# Side-chain preferences of a minibinder against a SiaC family protein

The target was a SiaC family regulatory phosphoprotein domain-containing protein from *Reichenbachiella*.

Target sequence: MDGYFIRPTGTTPSVNFKPGNGELELRGNSMPDDPLSFYGHVFSHLPALDNQELQEINVNFALKHIEDSSTYLHILVKKLISLASEKRPLNITWYYEKNRTNILEVGREISEHYNHPFKFVEVFKIKDQLRQAS

Starting binder sequence: HLTRRQKRRPMVAIVAEIEVDALELAAHWRRVIRYGSGEDAAFARRMLKPTLKMLRAVKRFQKRAARLDAADDRRGE

Backbone model:
């Protein structure tokens, strides 16, 4: 399946998309100058997850900062839920740094809005992924 | 016949879907502001701002896309 890796910048997260394994990760800072273009690109590739051979979809959010992009994350989660089913459940893990209550609050609100449980994981530090792990 | 590349969606369609979702979210936040508790309403006010900013970005994209289509028509003769 057509996967891709987007390198992180100071304002945009890395994106690690492995649709053959049902995996998606956004990691780093979500403060894009052009969030519509950045997240639109992510959205355009999500249909690769509509694969009857997948037994699950696993998504990680490991965001250090969220500015002016929380609504795009809202829509990303909505689109991911639409790709899930009883035969292909969606598992969302939301990492947040200790004392970053605003990041936790965004994840909690999205989870409550769509009535979709997230696994919340507090960590000491979120590190950038500079290149795709093989 | 579908190729493996036809699963990738064009930005014009994606942006139209984003617009629908953003309008729905904005309406949701406005209802919470009007009818919700003080704490819920305060949160909804904080969320409404980025939702409206997204709608403005959608409008700018759509205007830009319309101008590019008009320019391509003139050059295509």
């Amino acid at each position: 399946m057509d996967g891709y890796f987007i390198r992180p910048t100071g304002t945009t997260p890395s994106v690690n998309f492995k649709p053959g394994n049902g995996e998606l990760e956004l990691r780093g800072n979500s403060m894009p100058d052009d969030p519509l273009s950045f997240y639109g690109h992510v959205f355009s590739h999500l249909p690769a997850l509509d694969n009857q051979e997948l037994q699950e979809i696993n998504v990680n959010f490991a965001l250090k900062h969220i500015e002016d992009s929380s609504t795009y994350l809202h829509i990303l989660v909505k689109k991911l839920i639409s790709l899930a089913s009883e035969k292909r459940p969606l598992n969302i893990t939301w990492y947040y740094e200790k004392n970053r209550t605003n990041i936790l609050e965004v994840g909690r609100e999205i989870s409550e809005h769509y009535n979709h449980p997230f696994k919340f994981v507090e960590v000491f530090k979120i590190k950038d992924q500079l290149r795709q792990a093989s | 016949h579908l190729t493996r590349r036809q699963k990738r969606r064009p930005m014009v369609a994606i942006v139209a879907e984003i617009e629908v979702d953003a309008l729905e979210l904005a309406a949701h936040w406005r209802r919470v502001i009007r009818y919700g508790s003080g704490e819920d309403a305060a949160f909804a006010r904080r969320m409404l701002k980025p939702t409206l900013k997204m709608l403005r970005a959608v409008k700018r994209f759509q205007k830009r896309a319309a101008r590019l289509d008009a320019a391509d028509d003139r050059r295509g003769e």

All structures and outcomes described here were computed predictions, and none was confirmed by experiment.

## The second helix opposite target Leu36 and Tyr72

The first trial introduced Ala57→Leu into the binder's second helix, where alanine only grazed target Leu36 and Tyr72. The predicted verdict was a loss, and the starting design remained the current lead. Leucine made only marginal contact with those residues and target Pro35, although binder Arg64 gained a salt bridge to target Asp34. The added bulk apparently found little to grip, but the contacts did not fully explain the loss.

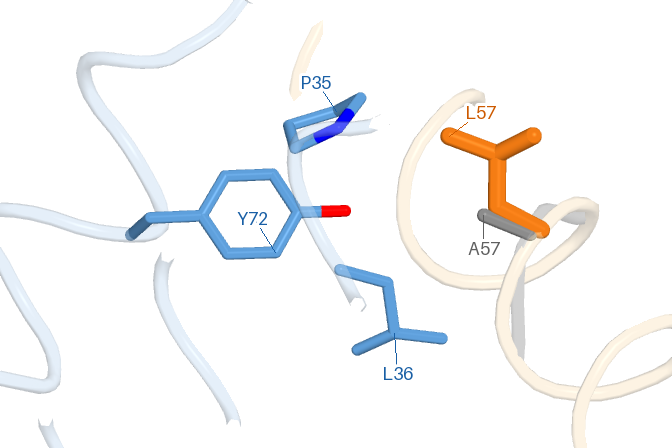
Ala57→Leu, with the old side chain in gray, the new one in orange, and target Pro35, Leu36 and Tyr72 in blue. Each close-up shows one of several predicted models, with close polar atoms joined by dashes; the text follows the consensus of the predictions, so the two can differ.

Met54→Trp replaced a flexible side chain that lay against target Thr71, Tyr72 and Ile75. For this variant, predicted affinity fell far below that of the current lead. Tryptophan packed against and hydrogen-bonded to Tyr72 but gave up the other contacts, and binder Ile18 lost target Leu36. The rigid indole was probably too large for the space.

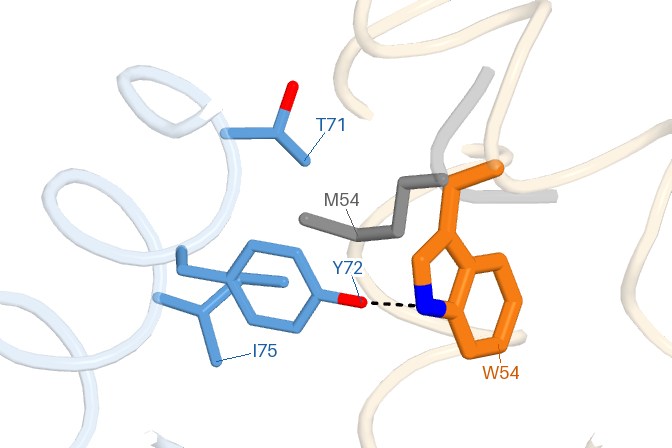
Met54→Trp beside target Thr71, Tyr72 and Ile75.

Met54→Tyr placed a different aromatic residue at the same site. Its modelled effect on binding was strongly negative, and it was discarded. The variant could not be placed reliably on the target, so its contacts were unknown, but the result was consistent with limited room at position 54.

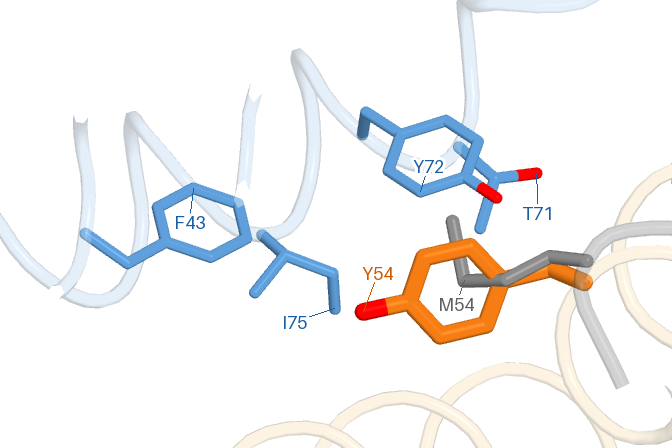
Met54→Tyr with target Phe43, Thr71, Tyr72 and Ile75.

Phe61→Tyr added a hydroxyl to a ring that rested on target Leu36. Within the binder, this change increased predicted affinity, and the variant became the current lead. Tyrosine still rested on Leu36, while binder Arg8, Arg9 and Val58 lost their packing against target His45, Pro47 and Leu36, respectively. A more polar ring may have suited a partly exposed site, although no new contact accounted for the gain.

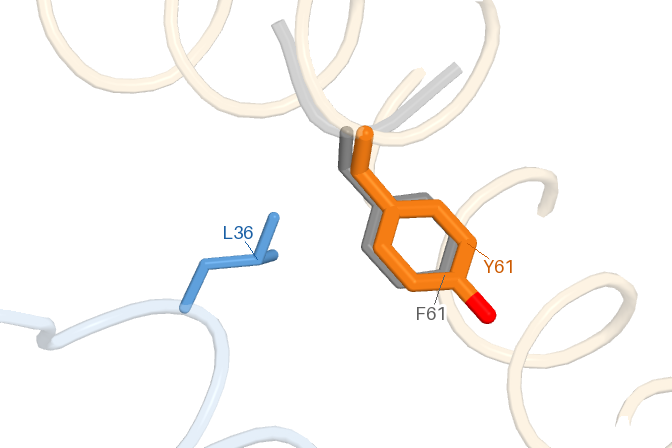
Phe61→Tyr beside target Leu36.

## Along the target helix from Thr71 to Lys78

Glu24→Asp shortened an acidic residue in the binder's first helix that formed a salt bridge with target Lys78. Predicted binding resembled that of the current lead, which kept its glutamate. Aspartate made the same salt bridge, suggesting that the flexible lysine could accommodate either length.

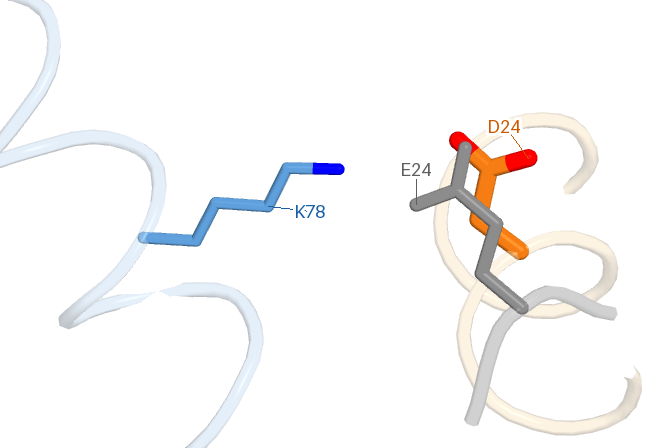
Glu24→Asp beside target Lys78.

Met54→Ala reduced the side chain touching target Thr71, Tyr72 and Ile75 to a methyl group. With this mutation included, the binder was expected to outbind the current lead, and Ala54 was carried forward alongside Tyr61. Alanine retained contact with Thr71 and Tyr72 but no longer reached Ile75. Binder Pro50 now met target Asp68, and binder Thr51 gained hydrogen bonding to target Thr71, including through the backbone. Taken with the aromatic substitutions, this suggested that a small residue let the second helix settle more closely against the target.

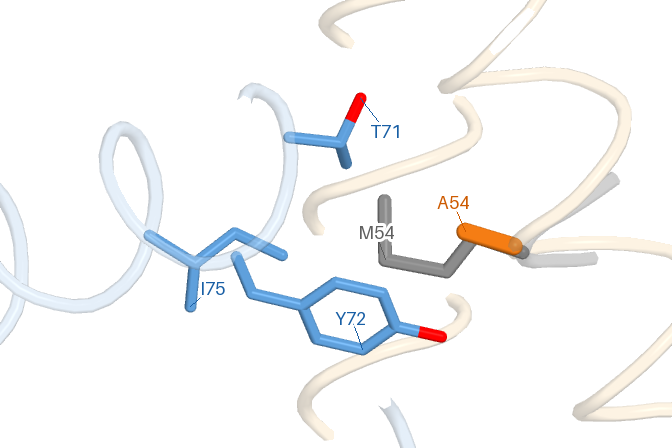
Met54→Ala with target Thr71, Tyr72 and Ile75.

Ala22→Leu enlarged a first-helix residue that only brushed target Thr71 and Ile75. The computed verdict was a loss, so alanine was retained. Leucine packed against Ile75, binder Ile14 and Val58 gained contact with target Gly40 and Leu36, respectively, and binder Asp21 paired with target Lys79. However, binder Trp29 lost target His74, while binder Phe43 and Arg46 lost their packing and salt bridge with target Glu105. The larger residue may have tilted the binder, closing one end of the interface at the expense of the other.

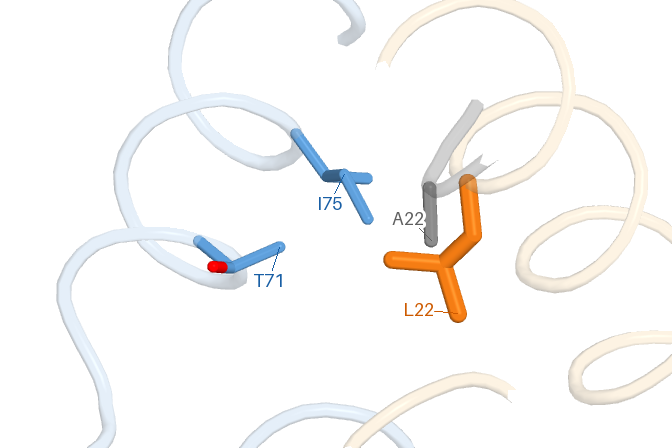
Ala22→Leu beside target Thr71 and Ile75.

## The polar patches at target Asp68 and Lys78

Pro50→Leu altered a second-helix residue that sat against target Asp68. For this variant, predicted affinity stayed level, and the current lead was unchanged. Leucine kept the Asp68 contact, and binder Leu25 and Thr51 gained packing against target Thr71, but binder Trp29 parted from target His74. These changes may have offset one another.

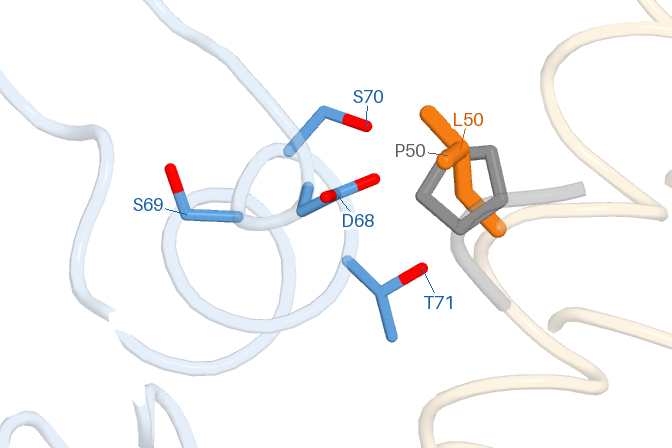
Pro50→Leu with target Asp68, Ser69, Ser70 and Thr71.

Glu24→Trp exchanged a salt-bridge partner of target Lys78 for a large, uncharged side chain. The computed effect on binding was neutral, and the mutation was not adopted. Tryptophan found no lasting contact with the target, while binder Met47 came to touch target Ser70. The lost salt bridge probably contributed little, as is common for ion pairs exposed to water.

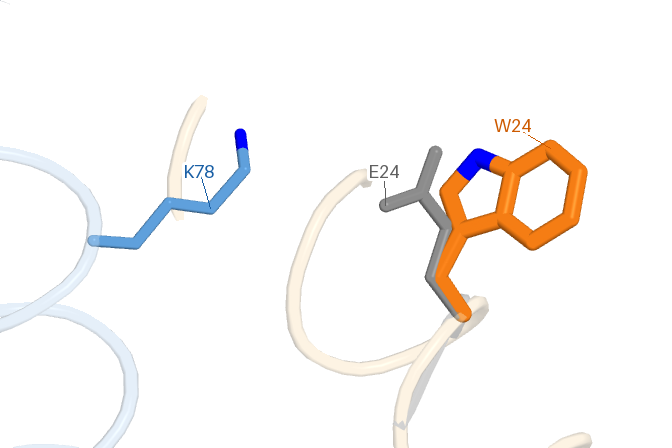
Glu24→Trp shown with target Lys78.

Asp21→Ser replaced a binder residue that packed against target Ile75 and Lys78 and formed a salt bridge with the latter. The change did not appreciably alter predicted affinity and was set aside. Serine still touched Ile75 and hydrogen-bonded to Lys78, although binder Ala54 lost contact with target Thr71. A negative charge therefore seemed dispensable at position 21.

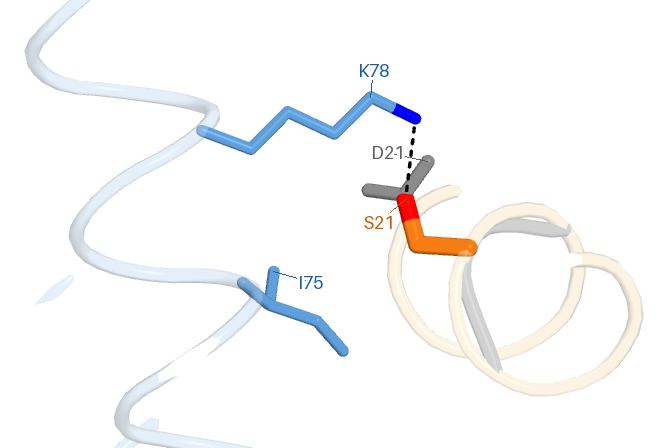
Asp21→Ser beside target Ile75 and Lys78.

Pro50→Gln put a polar amide in place of the ring touching target Asp68. Modelled binding was similar to that of the current lead, so proline stayed. Glutamine traded that packing for hydrogen bonds to target Ser70, including its backbone. The new bonds may only have repaid the cost of removing water from the polar groups.

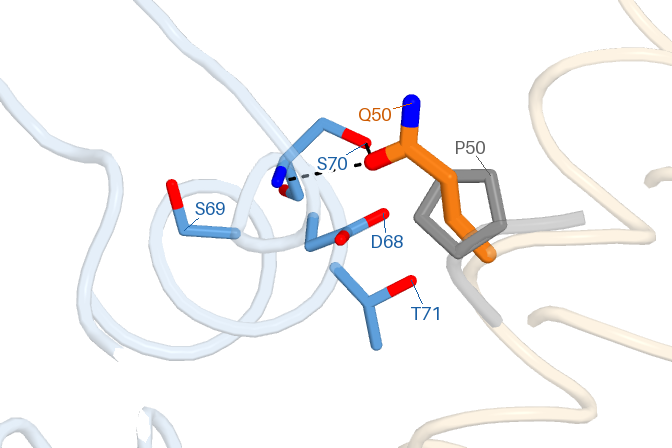
Pro50→Gln with target Asp68, Ser69, Ser70 and Thr71.

Pro50→Ala presented a smaller side chain to the same target aspartate. With alanine in place, the binder was expected to track the current lead closely, and the mutation was not kept. Alanine made only glancing contact with target Asp68, Ser70 and Thr71. Since leucine and glutamine had fared similarly, the side chain at position 50 appeared to matter little.

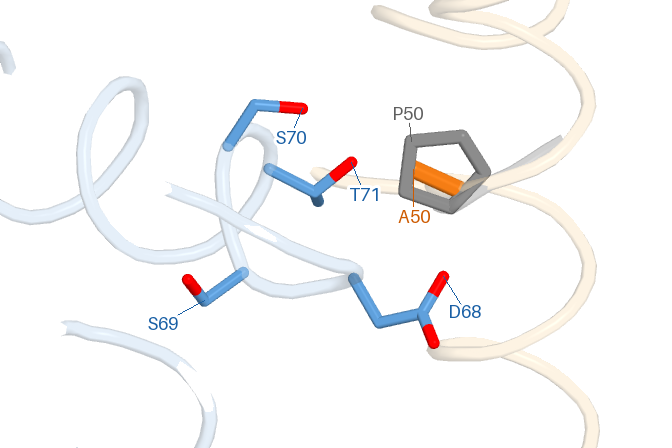
Pro50→Ala near target Asp68, Ser69, Ser70 and Thr71.

Asp21→Pro removed both the charge and the backbone amide hydrogen from the binder residue contacting target Ile75 and Lys78. The predicted verdict was neutral, leaving the current lead in place. Proline retained only the Ile75 contact. Binder Met11, Ile14 and Thr51 gained packing against target Leu36, Gly40 and Thr71, respectively, while binder Ile18 lost Leu36. Proline usually strains a helix, and this repacking may have compensated for any such cost.

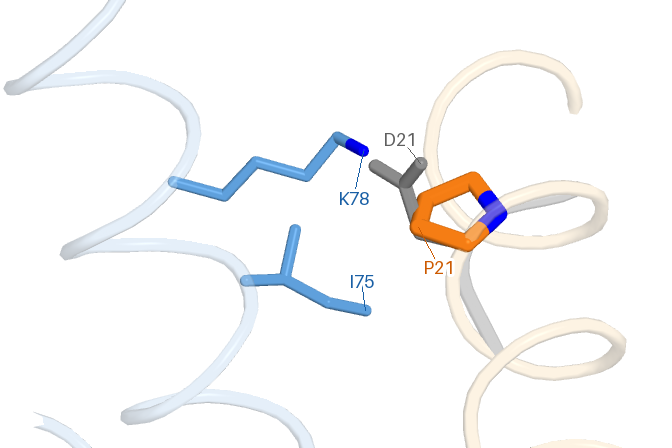
Asp21→Pro with target Ile75 and Lys78.

## The target-facing side of the first helix

His28→Gln replaced a binder imidazole that leaned on target His113. For this variant, computed affinity stayed level with that of the current lead, and histidine was retained. Glutamine packed against the same residue, implying that the contact did not require an aromatic ring.

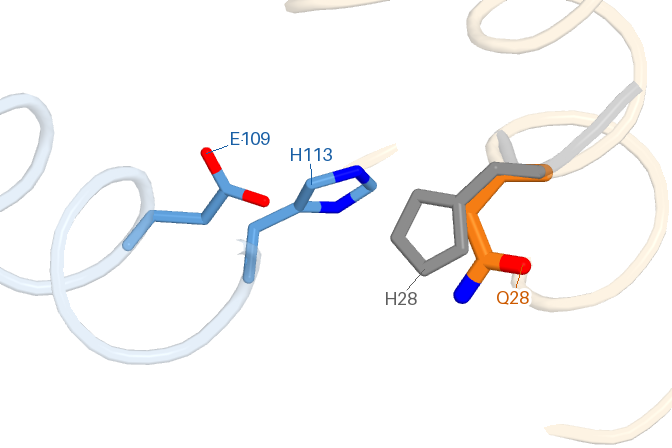
His28→Gln with target Glu109 and His113.

Asp21→Leu substituted a hydrophobic side chain for the acid that met target Ile75 and Lys78. Its predicted effect on binding was neutral, and it was not carried forward. Leucine packed against both residues but could not form a salt bridge, and binder Glu24 also lost its bridge to Lys78. Neutralizing this lysine thus appeared unnecessary, at least while packing persisted.

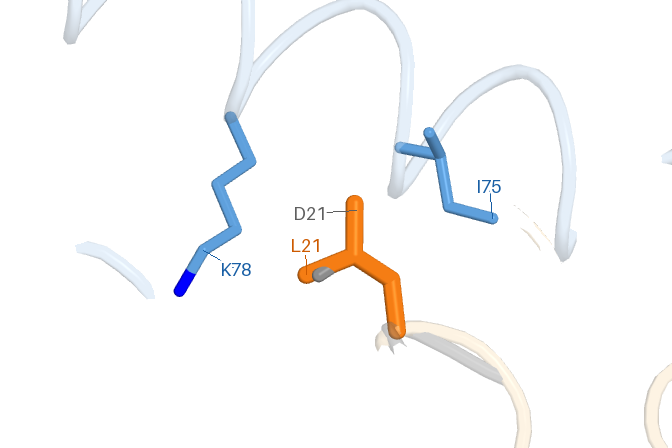
Asp21→Leu beside target Ile75 and Lys78.

Ile18→Phe enlarged a binder residue nestled against target Leu36 and Phe43. The change left modelled affinity essentially unaltered, so isoleucine stayed. Phenylalanine kept those contacts and also reached target Thr71, Tyr72 and Ile75, while binder Leu25, Met47 and Val58 gained contact with target Thr71, Ser70 and Leu36, respectively. There seemed to be room for a ring here, although the contacts did not explain why broader packing brought no benefit.

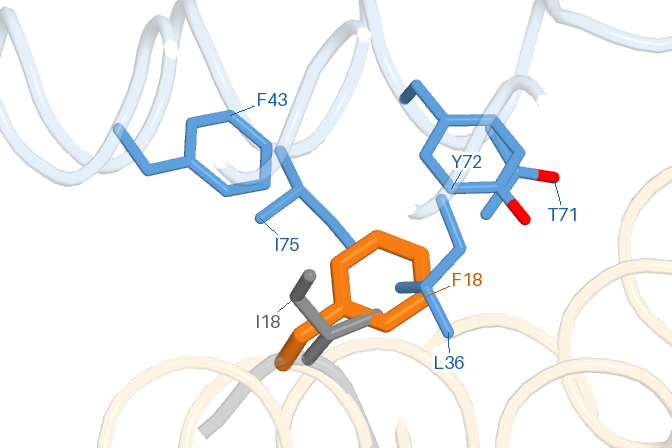
Ile18→Phe among target Leu36, Phe43, Thr71, Tyr72 and Ile75.

Leu25→Met gave a longer, unbranched side chain to the binder residue resting on target His74. Predicted binding resembled that of the current lead, which was kept. Methionine maintained the His74 contact and extended to target Thr71. The extra packing may have been balanced by the cost of ordering a more flexible chain.

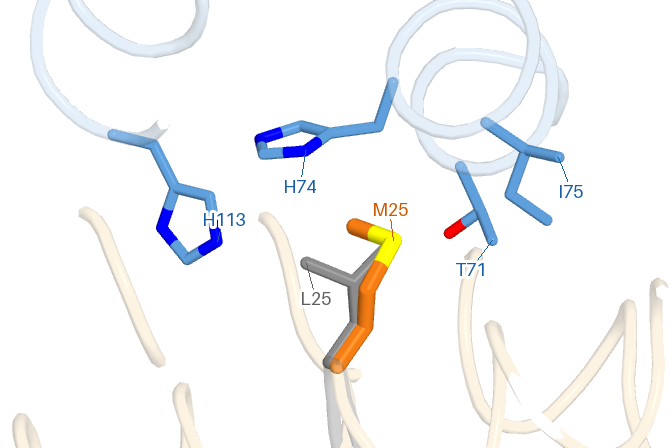
Leu25→Met with target Thr71, His74, Ile75 and His113.

Glu17→Ser removed the binder carboxylate that formed a salt bridge with target Lys79. With this mutation included, the binder was expected to perform much like the current lead, and glutamate was retained. Serine hydrogen-bonded to Lys79, and binder Ile14 gained contact with target Gly40. A neutral polar partner apparently served this lysine about as well as a charged one.

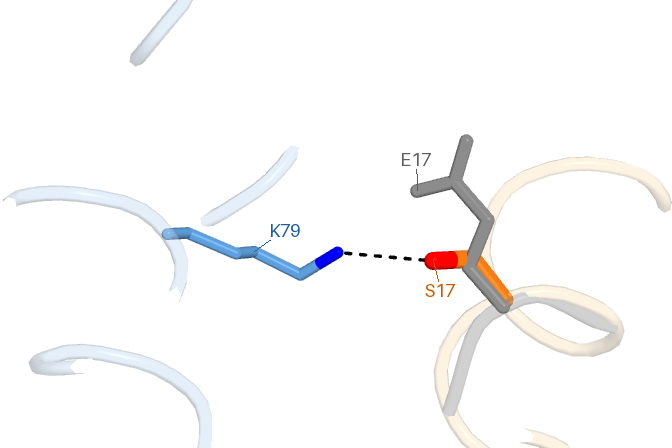
Glu17→Ser beside target Lys79.

## The interface as a whole

The best design carried Met54→Ala + Phe61→Tyr. It was predicted to bind far better than the starting design, and its interface was modelled with confidence.

Final binder sequence: HLTRRQKRRPMVAIVAEIEVDALELAAHWRRVIRYGSGEDAAFARRMLKPTLKALRAVKRYQKRAARLDAADDRRGE

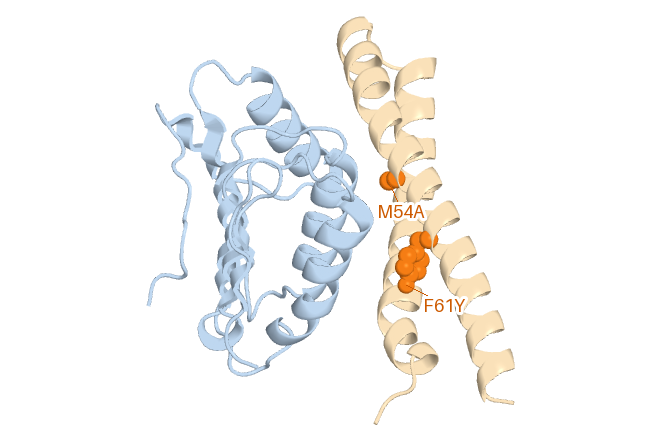
The final complex, with the target in pale blue, the binder in pale orange, and binder Ala54 and Tyr61 as orange spheres.

The predictions favored a binder that covered the target's hydrophobic surface without crowding it. Binder Val15, Ile18, Ala57 and Tyr61 surrounded target Leu36, while binder Ile14 and Ile18 covered target Phe43. The clearest preferences were for a small side chain at position 54, against target Thr71 and Tyr72, and for tyrosine over phenylalanine at position 61. Positions 18 and 25 each accepted another hydrophobic residue. Binder Thr51 and Lys53 supplied polar contacts to target Thr71 and Asp68, and binder Trp29, Phe43 and Arg46 engaged the patch around target Glu105 and Glu109, although these positions were not varied.

Binder positions 17, 21, 24, 28 and 50 tolerated every substitution tried, and the salt bridges to target Lys78 and Lys79 appeared replaceable. What the predictions disfavored was added bulk near target Thr71, Tyr72 and Ile75 in the form of leucine for alanine at binder position 22 or 57 and, above all, a large aromatic residue at position 54.